Side-chain changes in a minibinder against a Clp R domain

The target is a Clp R domain-containing protein from Streptomyces.

Target sequence: MPELMSEDAVRDLAQAPAEARSLHRNEVFPVHVLLCVAHHESDASSLLKAAGVEYAALHAAQAAGQPASKPTNKRELPWSSSMEHILQLSQSYTKKHFTSSHLLALILDNDKDSVTLLRECGLNVPEFRATLSQRLGDA

Starting binder sequence: SEEIRRLRAQLAESGKLLGGAPSDLAARREERGDEPYGPLSPEDEESFDATVRPIYEHAARVEAEIRRLQ

Modelled complex:
Amino acid sequence: MPELMSEDAVRDLAQAPAEARSLHRNEVFPVHVLLCVAHHESDASSLLKAAGVEYAALHAAQAAGQPASKPTNKRELPWSSSMEHILQLSQSYTKKHFTSSHLLALILDNDKDSVTLLRECGLNVPEFRATLSQRLGDA
Amino acid sequence: SEEIRRLRAQLAESGKLLGGAPSDLAARREERGDEPYGPLSPEDEESFDATVRPIYEHAARVEAEIRRLQ
Repeated sequence: MPELMSEDAVRDLAQAPAEARSLHRNEVFPVHVLLCVAHHESDASSLLKAAGVEYAALHAAQAAGQPASKPTNKRELPWSSSMEHILQLSQSYTKKHFTSSHLLALILDNDKDSVTLLRECGLNVPEFRATLSQRLGDA
Repeated sequence: SEEIRRLRAQLAESGKLLGGAPSDLAARREERGDEPYGPLSPEDEESFDATVRPIYEHAARVEAEIRRLQ
């Protein structure tokens, strides 16, 4: 029975709360999932690295761009409404493995903050998105 | 239409339910002391899949119904 989400996508989602906490946020936003996509080794992180984008630069840029707030160590962080929307969209992949590359594509298509962060780190987002589509085989 | 709006609300709700699966997995791995980006055990993968599969299947039925009404 094929799994619906690949191990890399599951790890990205499972670790996003830790990234949000490291940035002192009270919700898990798509940008925190982006950090996870860039953090661990996968086809998605390899594409980002080949385009000159690495986890450390993304994390530093995001940290510099926001004020600190109290961490919420006592309870699970809720997903932001923008992240819930991305999870809703992931449901379109019911017949295929949903991977970190698919998750990255959804983030790029639906989250302005993540796109802004990537541009600040030097990424040509439209060109990268086209590369990602080619790798995913969707046209 | 009002019917399509209701069905789209069900898709949004299933997105919220989906968020529970990685949250539960993260909590269990933290309790066990697993490395944050370490490999998932086969047990964790099976549990995650068992949680998300019925949600995805429900969403597929809702999407099919929206297509029929359009």

All structures here are computed, and every effect on binding comes from a calculated interface score rather than a measurement.

Round 1 changes G to P at position 15, in the binder's first helix, where the glycine only grazes target E84, L87, Q88 and Q91. The mutation is predicted to be very damaging, so the starting design remains the baseline, the best design so far. Proline packs against target E84 and Q88, but binder S14 and S23 lose their hydrogen bonds to target Q91 and W79. Lacking an amide hydrogen, proline probably distorts the helix here.

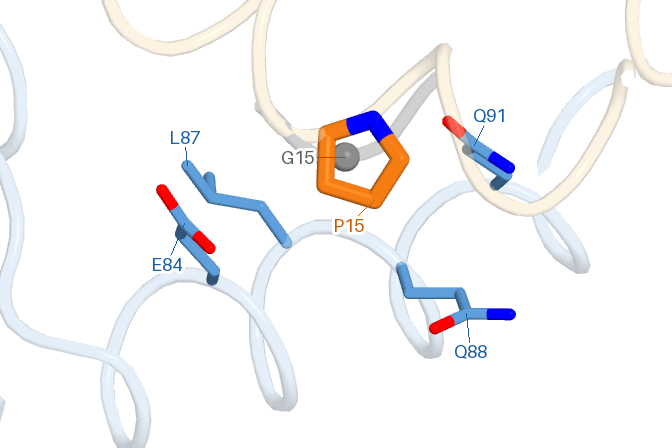
G to P at position 15, with the old residue gray, the new one orange, and target E84, L87, Q88 and Q91 blue. Each close-up shows one of several predicted models, with close polar atoms joined by dashes; the text counts only contacts that most of the models share.

Round 2 combines L to F at position 25, A to L at position 26 and Y to P at position 37. Binder L25 and A26 rest on target A14, while Y37, in the binder's loop, packs against target Q15, C36, H39 and H40 and hydrogen-bonds to E19. The variant ranks far lower and is dropped. It cannot be placed reliably on the target. Crowding near target A14 or a bent loop could be responsible.

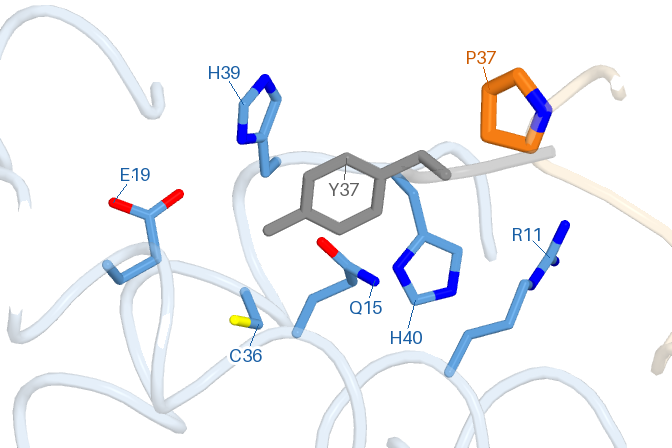
Y to P at position 37, overlaid on the baseline pose near target Q15, E19 and H40.

Round 3 changes L to I at position 18, a first-helix site lying against target L87 and Q91. The variant is predicted to bind more tightly and becomes the baseline. Isoleucine touches the same residues, so the contacts do not explain the gain.

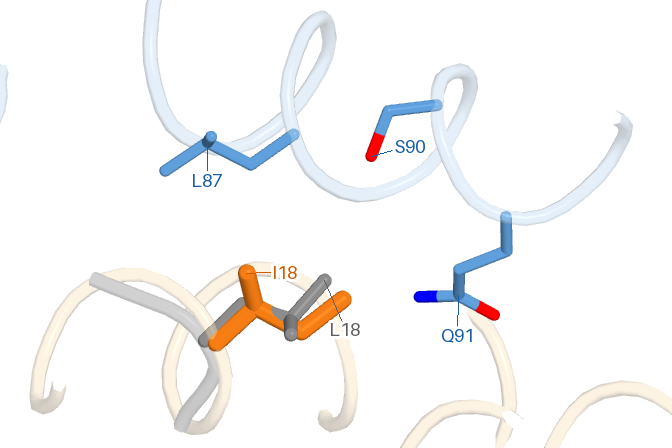
L to I at position 18, beside target L87, S90 and Q91.

Round 4 changes Y to V at position 37. In this baseline the tyrosine contacts target Q15, C36 and H39 and hydrogen-bonds to E19. The result is far inferior by the score, and tyrosine stays. No dependable binding pose emerges. Valine branches close to the backbone and may suit the loop's conformation poorly.

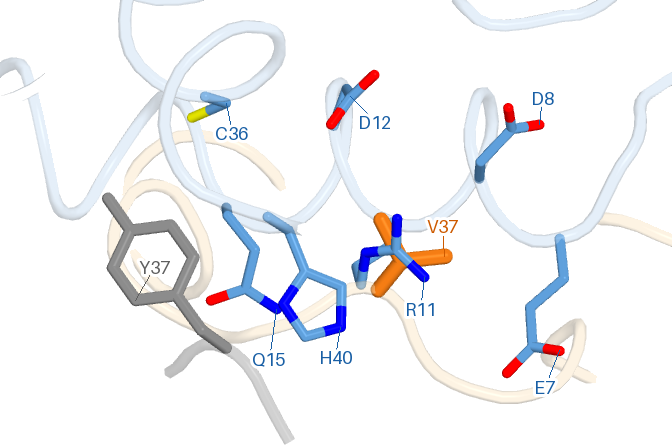
Y to V at position 37, overlaid on the baseline pose near target Q15, C36 and H40.

Round 5 brings together G to Y at position 19, P to Y at position 22 and R to I at position 53. The backbone of binder G19 hydrogen-bonds to target W79, and binder P22 lies against target L13 and W79. Binder R53, in the second helix, touches target L4 and hydrogen-bonds to the backbone of P2. Predicted binding is much weaker, and the set is discarded. The pose is uncertain, though two added aromatic rings plausibly overfill the space around target W79.

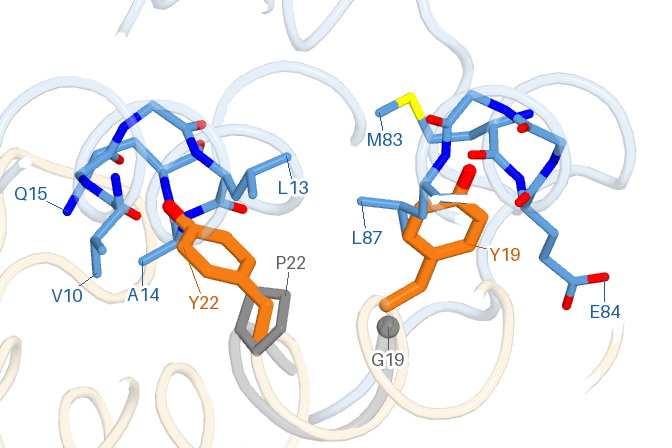
G to Y at position 19 and P to Y at position 22, overlaid on the baseline pose near target L13, A14 and L87.

Round 6 changes L to Y at position 11, where the first helix lightly brushes target Q88 and Q91. The variant ranks far below the baseline, which stands. Its placement is unreliable, but a rigid ring may fit this edge of the interface less well than leucine.

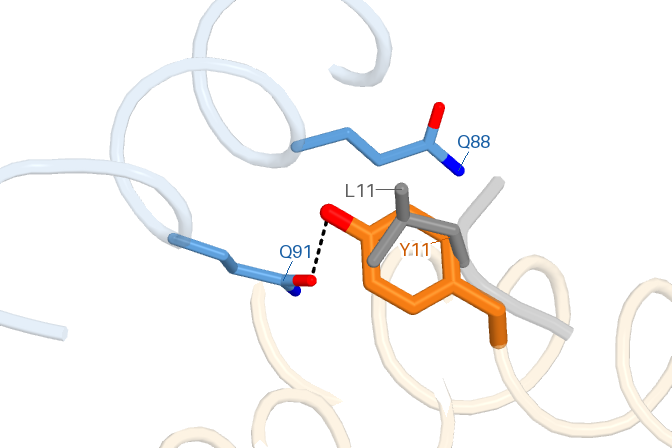
L to Y at position 11, beside target Q88 and Q91.

Round 7 changes E to W at position 31, late in the first helix and in marginal contact with target R75. This is predicted to be severely damaging and is not kept. With no trustworthy pose, the cause is open: the mutation both adds bulk and removes a negative charge near an arginine.

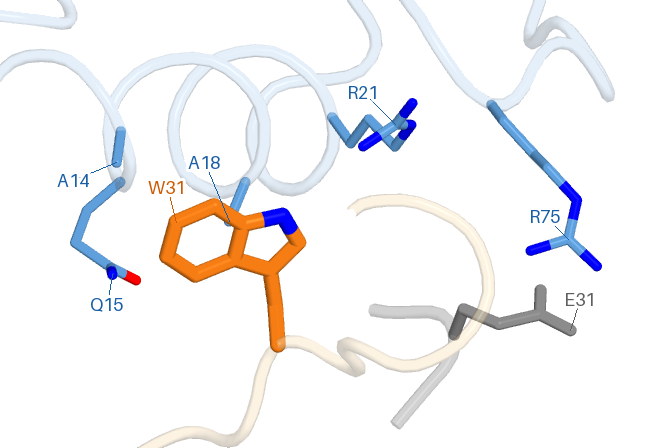
E to W at position 31, overlaid on the baseline pose near target A18, R21 and R75.

Round 8 changes P to I at position 22, the first-helix residue resting on target L13 and W79. The mutation is predicted to be advantageous and joins I18 in the baseline. Isoleucine keeps those contacts and also reaches target L87. Elsewhere, binder E63 gains a hydrogen bond to target S92 and binder L11 settles against target Q88, while contacts with target A14 and T94 loosen. The likely benefit is fuller coverage of a hydrophobic patch, perhaps helped by a more regular helix without proline.

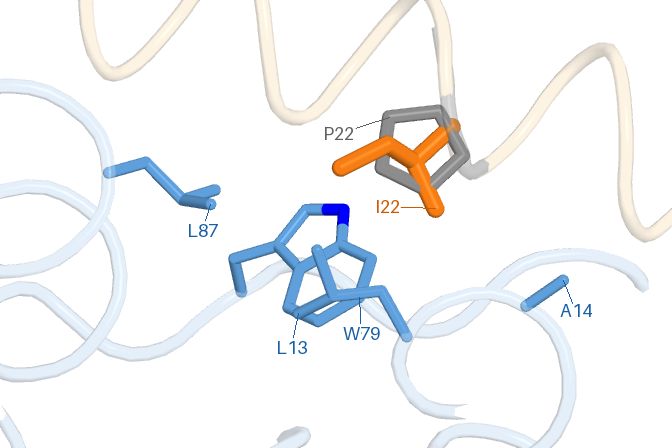
P to I at position 22, beside target L13, W79 and L87.

Round 9 changes L to F at position 11, where leucine now packs against target Q88. The variant is predicted to bind much more weakly, so leucine is retained. The complex is again poorly defined. Since phenylalanine fares like tyrosine, the ring is a likelier problem than the hydroxyl.

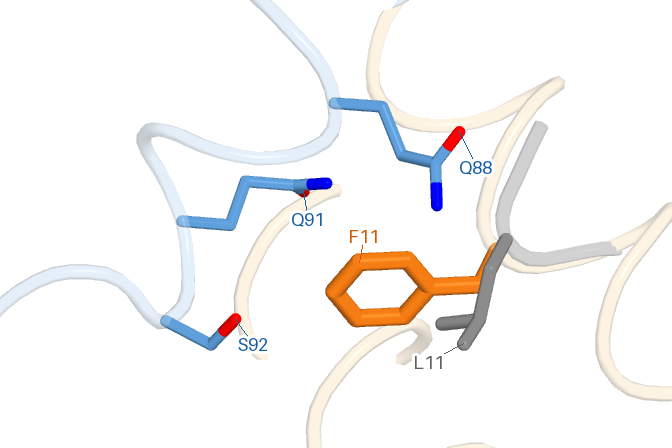
L to F at position 11, overlaid on the baseline pose near target Q88, Q91 and S92.

Round 10 changes E to F at position 45, a second-helix glutamate close to the like charge of target E7. The mutation is predicted to be tolerated, with no clear gain, and is not adopted. Phenylalanine packs against target E3, S6 and E7. These polar residues probably offer a hydrophobic ring little reward.

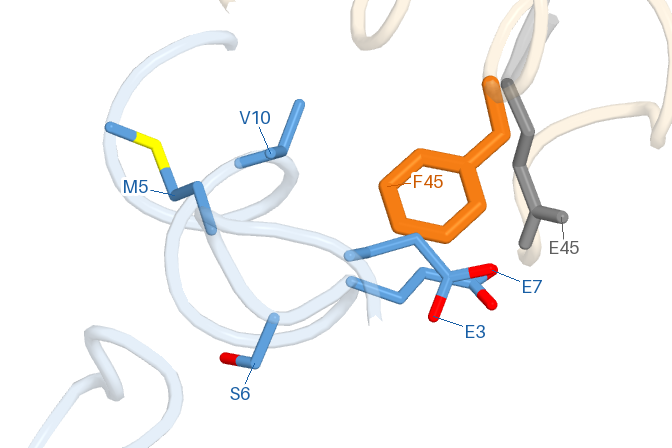
E to F at position 45, beside target E3, S6 and E7.

Round 11 combines K to R at position 16, L to F at position 40 and F to W at position 48. Binder K16 touches target E84, and binder F48 touches target V10. L40, in the binder's loop, nestles against target E7, V10 and R11, with a backbone hydrogen bond to E7. The combination is far inferior by the score and is set aside. It has no convincing pose. Enlarging two side chains that share target V10 may crowd that spot.

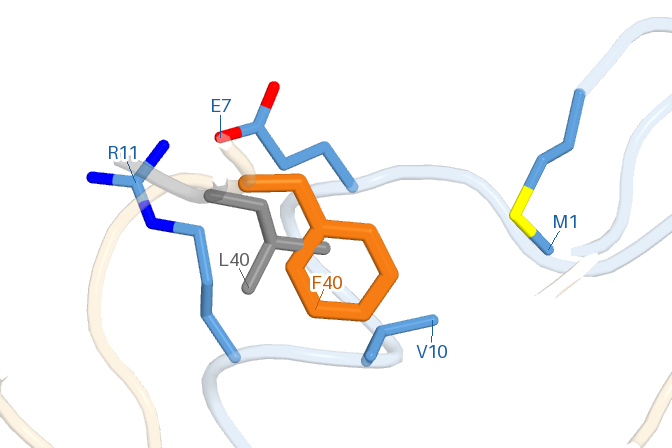
L to F at position 40, overlaid on the baseline pose near target E7, V10 and R11.

Round 12 makes S to A at position 23, Y to G at position 37 and Y to V at position 56. Binder S23 hydrogen-bonds to target W79, and binder Y56 lies against target L4 and Q91. Binder Y37 covers target Q15, C36, H39 and H40 while its backbone bonds to R11. The variant ranks much lower, leaving the baseline unchanged. Its position on the target is unresolved. All three mutations trim contacting side chains, and this round cannot apportion the loss.

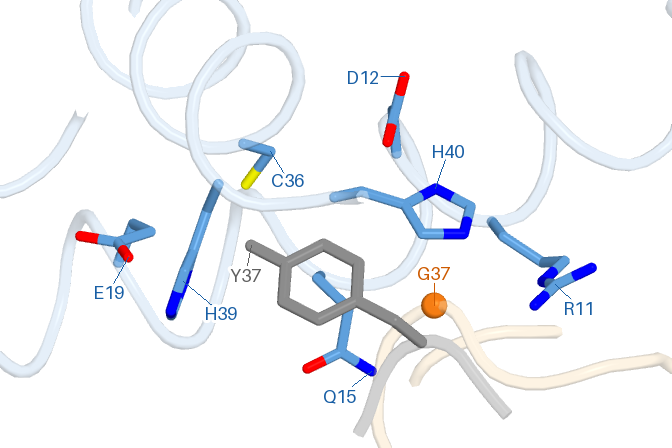
Y to G at position 37, overlaid on the baseline pose near target R11, Q15 and H40.

Round 13 changes A to F at position 12, a first-helix site that just skims target Q88. Much weaker binding is predicted, and alanine stays. No reliable complex is obtained, but the result suggests that this site, like position 11, accommodates a large ring poorly.

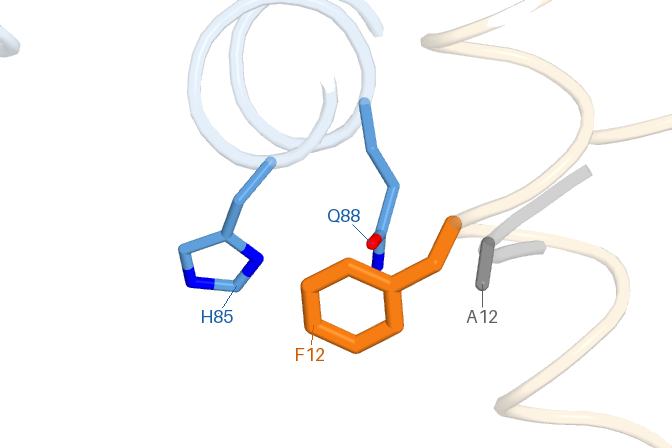
A to F at position 12, overlaid on the baseline pose near target H85 and Q88.

Round 14 combines K to L at position 16, L to S at position 40 and R to A at position 53. Binder K16 contacts target E84, binder L40 contacts target E7, V10 and R11, and binder R53 now scarcely reaches target P2 and L4. The set is predicted to be highly damaging and is dropped. The pose is indeterminate. Losing leucine's packing or the positive charge near target E84 could matter, but neither is tested alone.

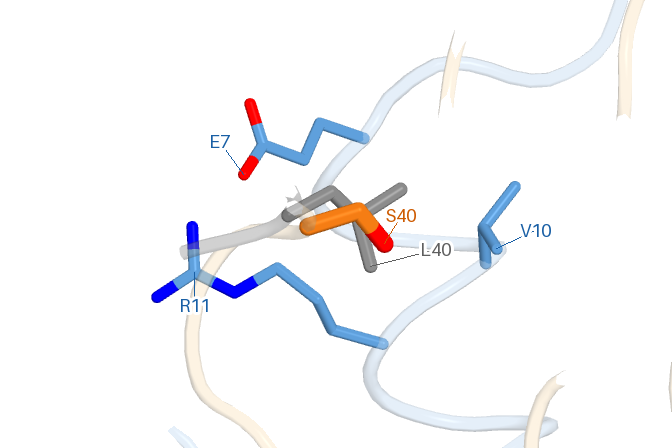
L to S at position 40, overlaid on the baseline pose near target E7, V10 and R11.

Round 15 changes E to A at position 45, the glutamate near target E7. The variant ranks about level with the baseline and does not replace it. Alanine makes no persistent target contact, although binder Y56 regains target T94. Simply removing the like charge appears to achieve little.

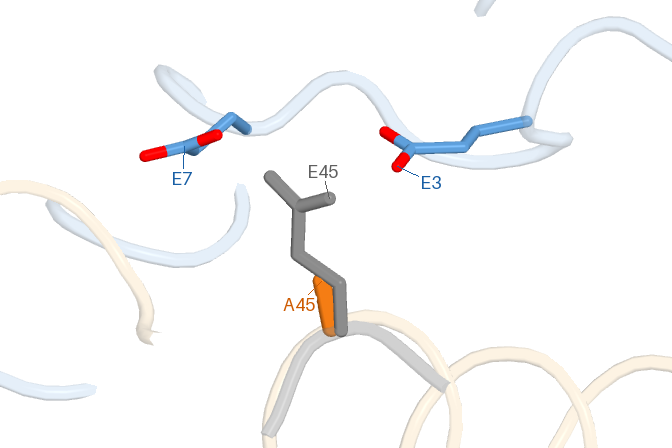
E to A at position 45, beside target E3 and E7.

Round 16 combines K to R at position 16, I to L at position 18 and E to R at position 45. Binder K16 touches target E84, binder I18 touches target L87 and Q91, and binder E45 sits near target E7. The variant is superior by the score, and all three mutations enter the baseline. Binder R16 and L18 keep their predecessors' partners, R45 hydrogen-bonds to the backbone of target M5, and binder S14 adds a backbone hydrogen bond to target Q91.

Arginine at position 45 is a plausible contributor, since it brings a hydrogen bond donor and a positive charge to an acidic stretch, as phenylalanine and alanine cannot. No variant isolates it, however. Nor does the gain show that leucine is preferable at position 18, where the single mutation in round 3 favors isoleucine.

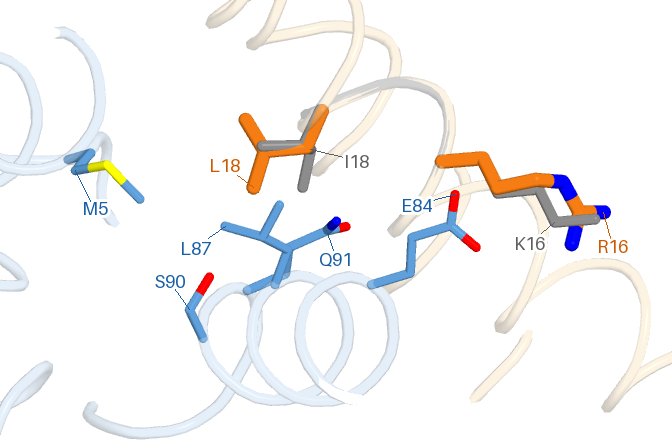
I to L at position 18 and K to R at position 16, beside target E84, L87 and Q91.

Round 17 changes Y to G at position 37 on its own. The tyrosine still lies against target Q15, C36, H39 and H40, with its backbone bonded to R11. The mutation is predicted to be tolerated, ranking about the same, and the baseline keeps tyrosine. Glycine only grazes target R11, Q15 and H40, and binder G38 loses its backbone bond to target R11. The ring thus seems dispensable here. The loss with valine may reflect backbone preferences, or an earlier baseline less able to absorb change.

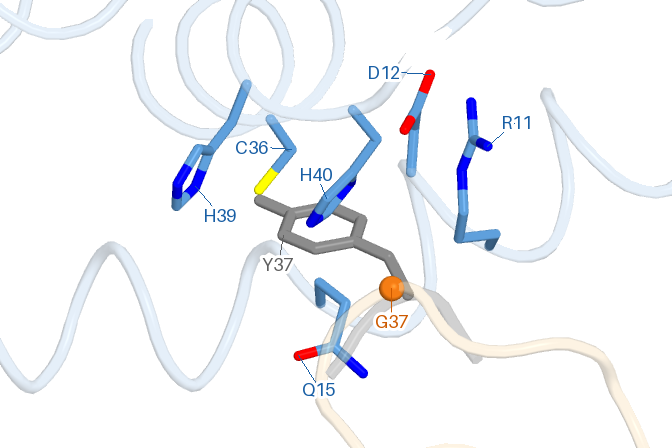
Y to G at position 37, beside target R11, Q15, C36, H39 and H40.

Round 18 changes S to G at position 14, where serine hydrogen-bonds to target Q91 through both side chain and backbone. Predicted binding is essentially unchanged, and serine stays. Glycine hardly contacts Q91, but the backbone of binder L11 now bonds to it. Binder F48 and R53 also gain contacts with target M5 and P2, respectively, and these adjustments may offset the loss.

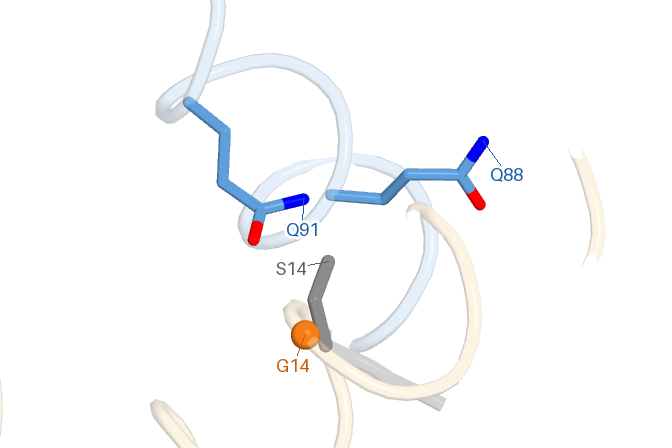
S to G at position 14, beside target Q88 and Q91.

Round 19 changes P to E at position 39, a loop residue in faint contact with target E7 and R11. The variant ranks neither clearly higher nor lower and is not carried forward. Glutamate remains just as peripheral, and binder G38 loses its backbone bond to target R11. The side chain probably lies too far out to matter much.

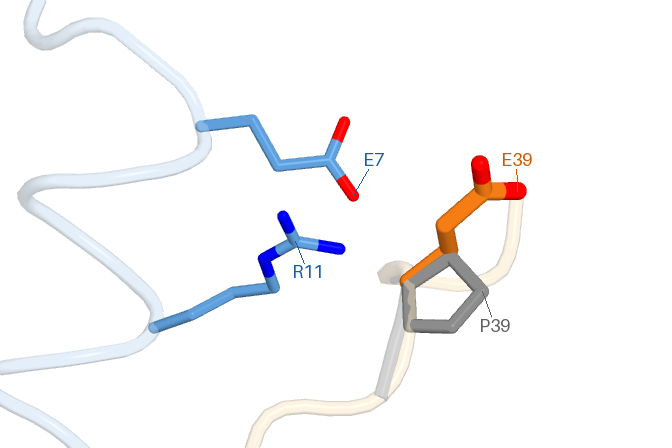
P to E at position 39, beside target E7 and R11.

The best design is the baseline from round 16, which ranks far higher than the start and has a confidently predicted interface. Its net mutations are K to R at position 16, P to I at position 22 and E to R at position 45.

Final binder sequence: SEEIRRLRAQLAESGRLLGGAISDLAARREERGDEPYGPLSPEDRESFDATVRPIYEHAARVEAEIRRLQ

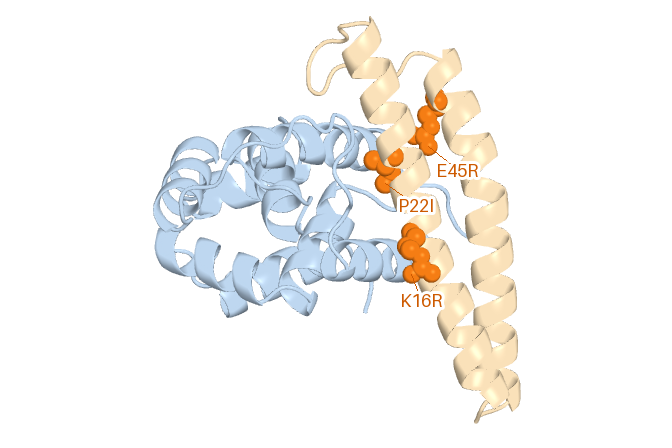
The final complex, with the target pale blue, the binder pale orange and side chains that differ from the start as orange spheres.

The predictions favor a binder whose first helix lays aliphatic side chains across target L13, W79 and L87. Isoleucine at position 22 has direct support. At position 18 isoleucine ranks higher in the single comparison, although the best design carries leucine. Binder G19 and S23 supply hydrogen bonds to target W79. Binder L40 and F48 cover target V10, and binder Y56 spans target L4 and Q91, though these five positions are varied only in combinations. Arginines at positions 16 and 45, near target E84 and the acidic N-terminal stretch, are favored as part of a joint change.

The predictions disfavor proline at position 15, aromatic rings at positions 11 and 12, tryptophan at position 31 and valine at position 37. Combinations that add bulk around target A14, W79 or V10 also rank poorly, as do those that trim binder L40 or Y56. There is more freedom at positions 14 and 37, which each accept glycine in the best design, and at position 39, which accepts glutamate, all with little change in predicted binding.